# Binder notes: the helical face of PilF

The target was Tfp pilus assembly protein PilF from Povalibacter, possibly one domain of it. Its binding site posed a mixed chemical problem: greasy and aromatic patches lay beside acids, bases and amides, mostly on helices. A binder had to bury hydrophobic side chains without stranding charges. The binder was a 70-residue helical miniprotein.

The structures and binding effects described here all come from computation; nothing was measured.

Target sequence: MLLLSALALLASCSSSPNRERVQLMQLARQADLNYQSGKFDVARQQYERLVAANPRFVPGHLRLGALAYRKGDVSSARERFEIATRLDPRNEQAKYNLAMLHLNEASRLLNDYAKLTAKATHRQDVLVLLSHLKEFGEK

Starting binder: MSPEARDAYERYLRALEEYFGADDPDDDELLAAYQEARDEFEDLADPDRPRRLRWFPDVDFARRLRRALS

Predicted starting complex, target first:
Amino acid sequence: MLLLSALALLASCSSSPNRERVQLMQLARQADLNYQSGKFDVARQQYERLVAANPRFVPGHLRLGALAYRKGDVSSARERFEIATRLDPRNEQAKYNLAMLHLNEASRLLNDYAKLTAKATHRQDVLVLLSHLKEFGEK
Amino acid sequence: MSPEARDAYERYLRALEEYFGADDPDDDELLAAYQEARDEFEDLADPDRPRRLRWFPDVDFARRLRRALS
């Protein structure tokens, strides 16, 4: 009886799901603190481990997207924000980040269009739109 | 660290524990609570720095966009 009870307790104490959850929680805390303190390379590696262990960890995808954007890697940032939006369509941060990224990219394309020729068909309407977007983008 | 930042950190730790401790890893309320507590702590812990990418990499652009739309 005591030996069987001890084996049952050991099996319960060695449960992988509870230990893994605590380890992932501690890793997330470390990543969040490293991000807050500007240790971006360490935080990136930790968030990569978190999303590898749980591909549905939306807060990790958002942080990886932010870290990619800080490096100027817009395509990786977009990919991460798209993953976050698919995983949680109601996530306000994921939607907002993806929308703002697209708006920033569209304004670059509109600026290129306006430079094609002084006589471009839609140039005046595009210039008006760009003036509103530039007003948004200015400090 | 300010008393407000310390209180925000404790709220962050509770939200982190609740999110990772939940039976349903897709619990939207716990996920939102964790994200919000994390953002609040970070804002209070370093109030002199621009928010890094709470909602968008270029915080100044996003802020100005919201003002112009409202």

In the starting model, binder helix 1 put F20 against the target's L24, M25, A28 and F57. Helix 2 ran along D32, P59 and R63, while the 55–57 segment met Y96, N97 and Y69. Each round was compared with the template, the best design so far.

## The 53–56 segment, mid-helix 2 and the helix 1 patch

Round 1 assessed A22S+L53Y+F56M; the binder was predicted to perform about as well as the template, which stayed unchanged. F56 had packed on the target's N97, M100 and L101, with a backbone H-bond to N97. M56 packed on Y96 instead, while S22 and Y53 made only marginal contacts. One set of contacts probably offset the other.

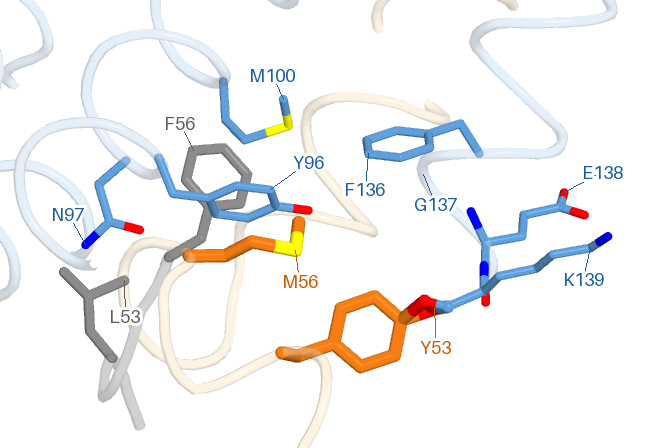
F56M and L53Y near target residues Y96, N97, M100, F136, G137, E138 and K139, with old side chains gray, new ones orange and the target blue. Each close-up shows one of several predicted models, with close polar atoms joined by dashes; the text goes by what most predictions agree on, which may be fewer bonds.

Round 2 tried Q35N+R54K, and its predicted effect on binding was unfavorable, so the template stayed. On helix 2, Q35 had packed on the target's P59 and Q93 and H-bonded to N91. The shorter N35 kept only an H-bond, now to Q93. Lost packing may explain the drop, though R54K also removed a slight contact with Q93.

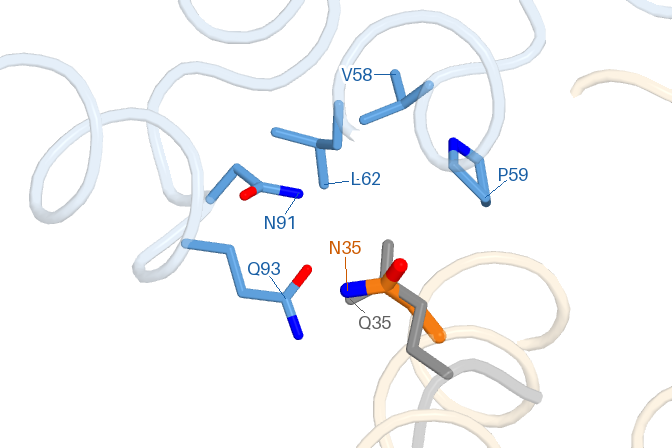
Q35N beside target residues V58, P59, L62, N91 and Q93.

In round 3, E17M+F20I+A68G was probably a weaker binder than the template, which was kept. F20 left the target's L24, M25 and A28, and I20 packed on N54, R56 and F57. M17 took up part of that patch, touching R21, L24, M25 and F57. The whole pose shifted, so no single mutation can be blamed; G68, like A68, had no steady contact.

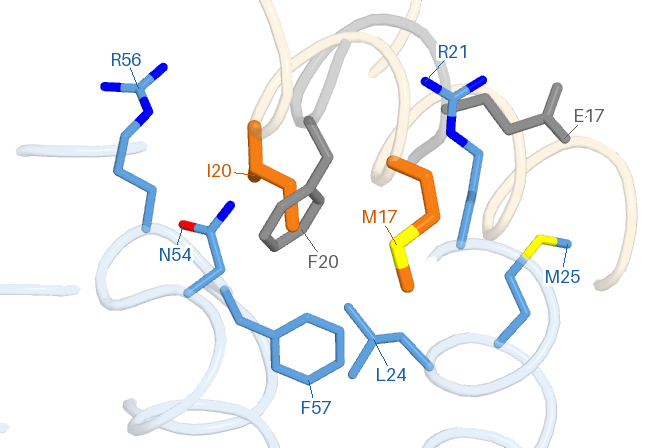
F20I and E17M near target residues R21, L24, M25, N54, R56 and F57.

## Helix 2 around position 35

Round 4 combined Q35M+A62K, which was predicted to be a stronger binder than the template. Both mutations were carried forward. M35 packed on the target's P59, L62, N91 and Q93, giving up the H-bond to N91. On helix 4, K62 packed on G137 and E138 and H-bonded to the backbone of E138. Greater hydrophobic contact at 35 is a likely contributor, but the two changes were not separated.

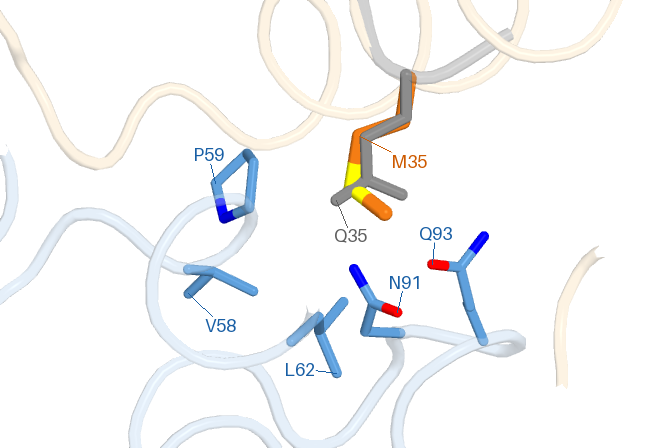
Q35M beside target residues V58, P59, L62, N91 and Q93.

For binding to the target, round 5's Y12D+A45K was predicted to be very harmful, and the template stood. Y12, on helix 1, had packed on and H-bonded to the target's D32; A45 had only grazed Q36. The variant's model was too uncertain to read new contacts from. An acid facing D32 would be expected to repel it, which may account for much of the loss.

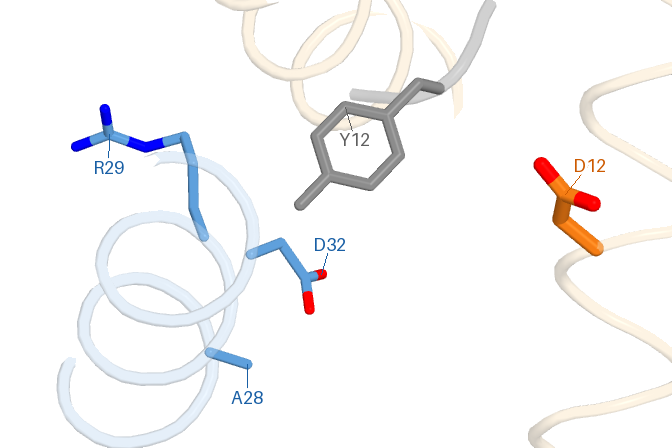
Y12D near target residues A28, R29 and D32.

Round 6, M35N+R38N, had a predicted effect that was strongly unfavorable for binding, and the template was retained. N35 only grazed the target's P59 and N91. R38 had packed on D32 and R63 and formed a salt bridge with D32; N38 had just an H-bond to Q36. Losing hydrophobic packing and a charge pair together plausibly explains the size of the drop.

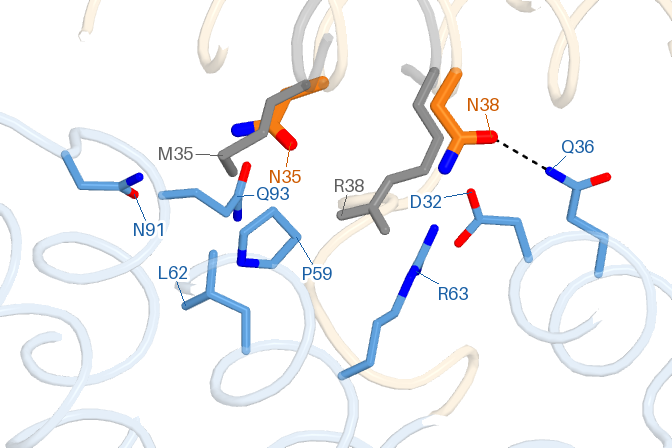
R38N and M35N near target residues D32, Q36, P59, L62, R63, N91 and Q93.

Round 7 assessed P25H+M35L+F56Y; the binder was expected to perform about like the template, which did not change. L35 still packed on the target's P59 and L62 but left N91 and Q93. Y56 kept Y69 and gained R70, losing Y96, N97, M100 and L101. H25 lost a faint contact with N54. L35 stayed hydrophobic and Y56 stayed aromatic, which may be why little changed.

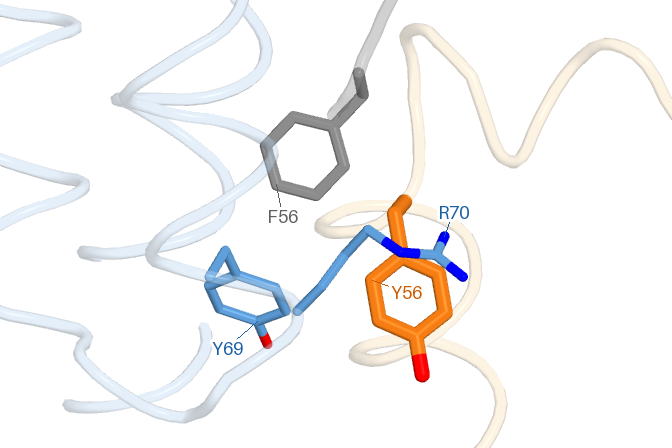
F56Y beside target residues Y69 and R70.

## The aromatic pair and the edges of the site

Round 8's A22L+Y34E+L69S had a predicted effect on binding that was heavily unfavorable, leaving the template in place. Y34 had packed on the target's F57 and P59 and H-bonded to D32. L69, near the end of helix 4, had packed on L130 and K134, while A22 had brushed R21. No trustworthy bound model emerged. E34 would set an acid near D32, a probable liability, but the other changes may have contributed.

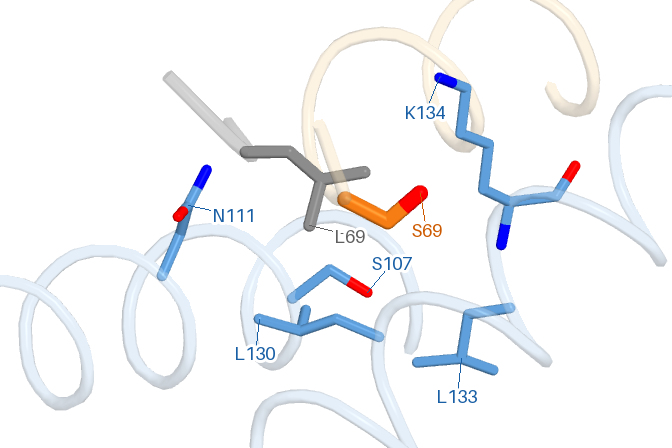
L69S near target residues S107, N111, L130, L133 and K134.

In round 9, L16I+L31A+F61L was probably a weaker binder than the template, which was kept. I16 held its packing on the target's M25 and R29 and added A28. A31, however, lost V58 and P59, and L61 kept F136 but lost M100, N104 and G137. Trimming hydrophobic bulk at 31 and 61 is the likelier cause, with the shares unknown.

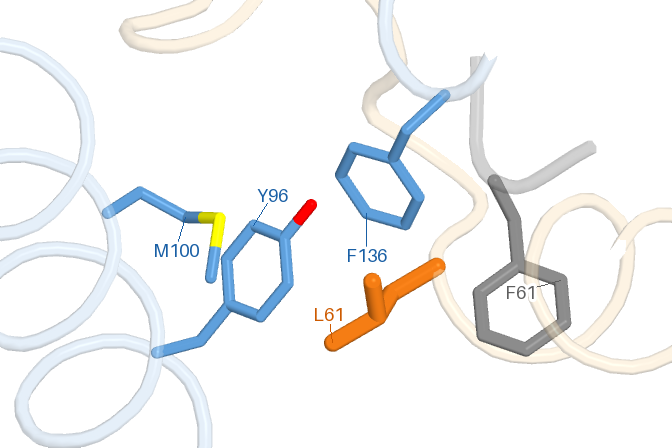
F61L near target residues Y96, M100 and F136.

Round 10's Y9I+E42V was predicted to be a far weaker binder than the template, so neither mutation was adopted. E42 had packed on the target's Q36 and formed a salt bridge with R63; V42 packed on Y35 instead. Y9 had made only light contact with R29 and L33, and I9 made none. The missing charge pair with R63 is a reasonable suspect.

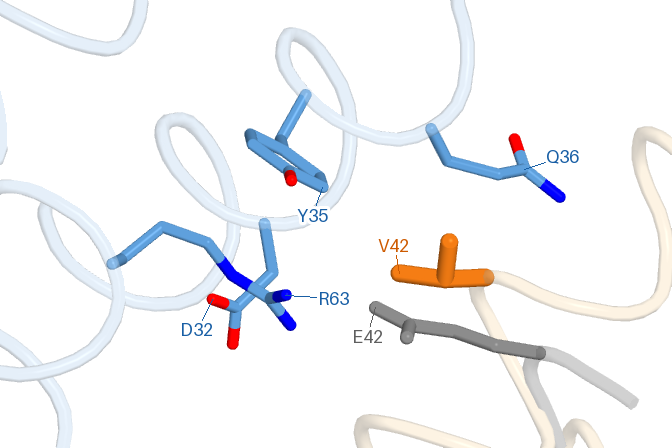
E42V near target residues D32, Y35, Q36 and R63.

For binding to the target, round 11's F20E+Y34W was predicted to be severely harmful, and the template remained. F20 had filled the patch of L24, M25, A28 and F57, and Y34 had covered F57 and P59 while H-bonding to D32. The modelled pose was unreliable. Placing a charged E20 against that hydrophobic patch should be costly, though W34's share is unknown.

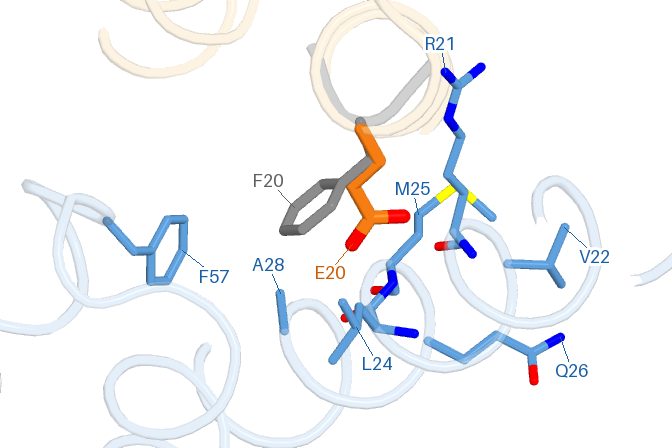
F20E near target residues R21, V22, L24, M25, Q26, A28 and F57.

Round 12, Y34F+E42D+A68S, had a predicted effect that was unfavorable for binding; the template was unchanged. F34 retained packing on the target's F57 and P59 but lost the H-bond to D32. D42 kept the salt bridge with R63 but not the packing on Q36. S68 traded packing on R108 for H-bonds to S107 and, through its backbone, N111. The lost tyrosine H-bond may have mattered, as may the shorter acid.

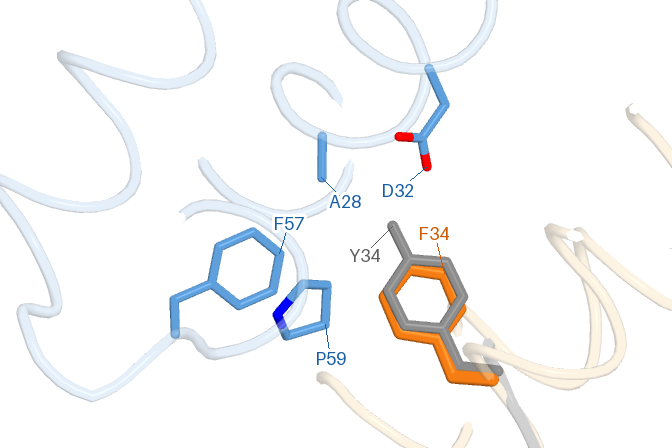
Y34F near target residues A28, D32, F57 and P59.

## Helix 1 at D32, then the entry to helix 4

Round 13 assessed Y12L+D26G+D58E; the binder was predicted to underperform the template, which was kept. L12 only skimmed the target's D32, losing Y12's H-bond and packing. G26 lost D26's salt bridge with R56, while E58 lightly touched Y69. Removing polar partners from D32 and R56 fits the decline, but the round cannot divide the blame.

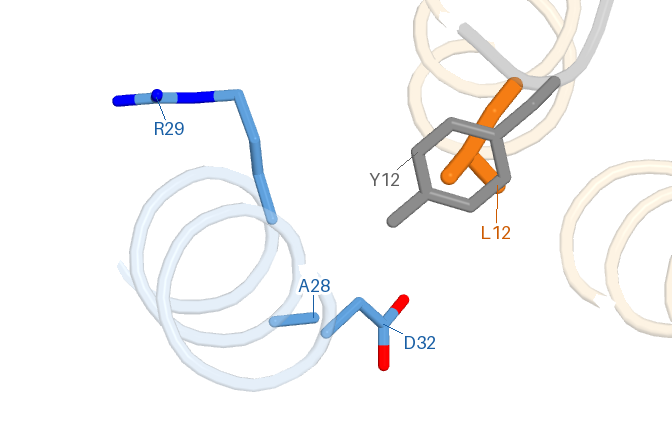
Y12L near target residues A28, R29 and D32.

Round 14, L16V+E42V, had a predicted effect on binding that was strongly unfavorable, and the template stayed. V16 still packed on the target's R29 but lost M25. V42 still packed on Q36 but lost the salt bridge with R63. Less hydrophobic reach at 16 and a missing charge at 42 are both plausible causes.

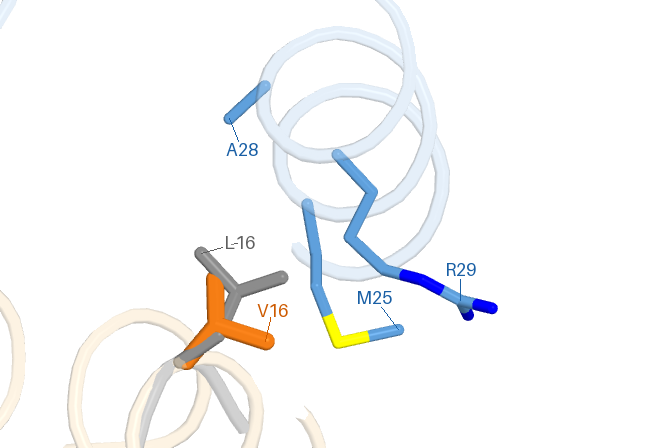
L16V near target residues M25, A28 and R29.

In round 15, R38Q+P57L was probably a weaker binder than the template, which was retained. Q38 still packed on and H-bonded to the target's D32, but the salt bridge with D32 and the packing on R63 were gone. L57 kept Y69, lost A66, and gained F81 and N97. A neutral side chain cannot replace arginine's charge beside D32, a likely part of the deficit.

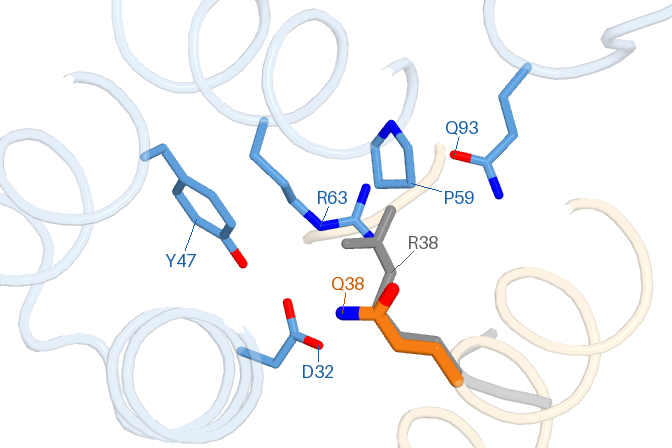
R38Q near target residues D32, Y47, P59, R63 and Q93.

Relative to the template, round 16's M35Q+K62A+L69A was predicted to be a weaker binder, so all three were dropped. Q35 regained an H-bond to the target's N91 but lost the packing of M35. A62 still packed on G137 and E138 without K62's H-bond to the E138 backbone, and A69 kept L130 but lost K134. Reduced packing is the simplest reading, spread over several positions.

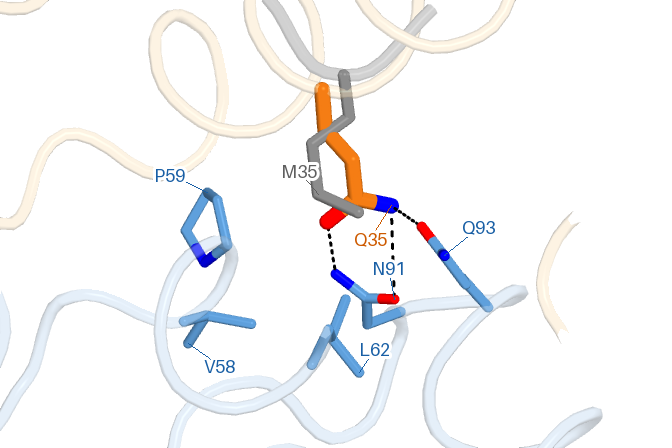
M35Q beside target residues V58, P59, L62, N91 and Q93.

For binding to the target, round 17's P50A+W55Y+F56M was predicted to be beneficial, and all three mutations entered the template. Y55 kept the target's Q93 and Y96 and gained an H-bond to E92, giving up W55's backbone H-bond to N97. M56 packed on A66, Y69 and R70, and A50 grazed Q36. The tyrosine's polar group beside E92 may have helped, but no variant isolated it.

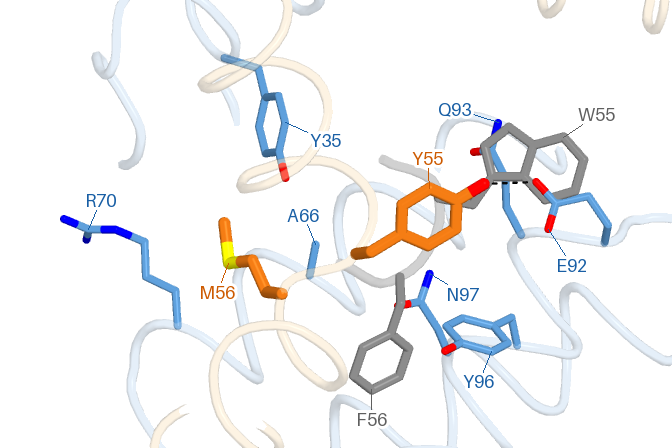
F56M and W55Y near target residues Y35, A66, R70, E92, Q93, Y96 and N97.

Round 18 tried P57L+D58Y, and its predicted effect on binding was unfavorable; the template was not changed. L57 kept the target's Y69, M100 and L101 but lost N97. D58 had H-bonded to Y96 and packed on Y96 and M100; Y58 kept M100 and H-bonded to the K139 backbone. Losing the polar link to Y96 may have hurt, though P57L clouds the reading.

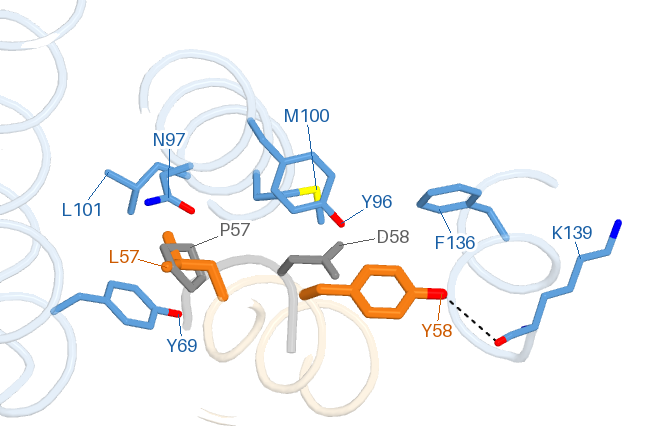
P57L and D58Y near target residues Y69, Y96, N97, M100, L101, F136 and K139.

## What this target wants from a binder

The round 17 design finished as the overall best, predicted to bind far better than the start. It carried Q35M+P50A+W55Y+F56M+A62K.

Final binder: MSPEARDAYERYLRALEEYFGADDPDDDELLAAYMEARDEFEDLADPDRARRLRYMPDVDFKRRLRRALS

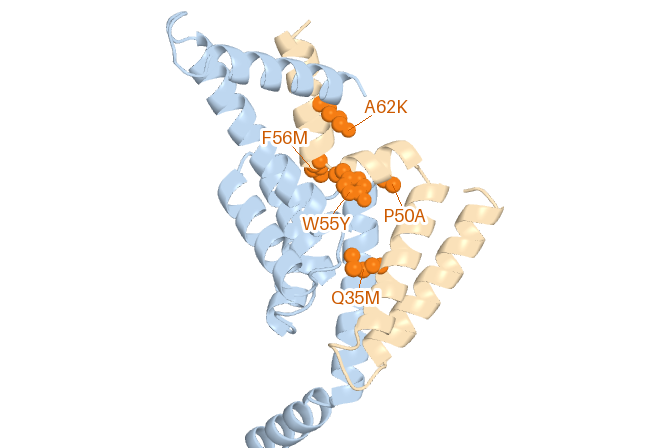
The whole final complex, with the target pale blue, the binder pale orange and the side chains that differ from the start shown as orange spheres.

The predictions favor an aromatic F20 in the L24, M25, A28 and F57 patch; isoleucine and glutamate both appeared in losing rounds. Nearby, L16 should probably keep its reach to M25.

Around the target's D32, they favor tyrosines at 12 and 34 and arginine at 38. No replacement tried at these positions held up, although each came with other changes. Added acids near D32 look especially risky. At 42, glutamate suits both Q36 and R63: valine fell far behind twice, and aspartate also lost ground. D26 may help by pairing with R56.

Position 35 seems to want a medium-sized hydrophobic side chain over P59 and L62. Methionine and leucine fared better than asparagine or glutamine, always in combinations. L31 and F61 probably deserve their bulk too.

At the entry to helix 4, tyrosine at 55 and methionine at 56 belong to the best design, but position 56 also tolerated other large side chains. P57 and D58 are best left alone, since both rounds with P57L lost, as did both that changed D58. K62 and L69 probably help at the far end, though neither was tested by itself.

Above all, the predictions favor filling the greasy patches, matching charges at D32 and R63, and avoiding short or wrongly charged replacements there.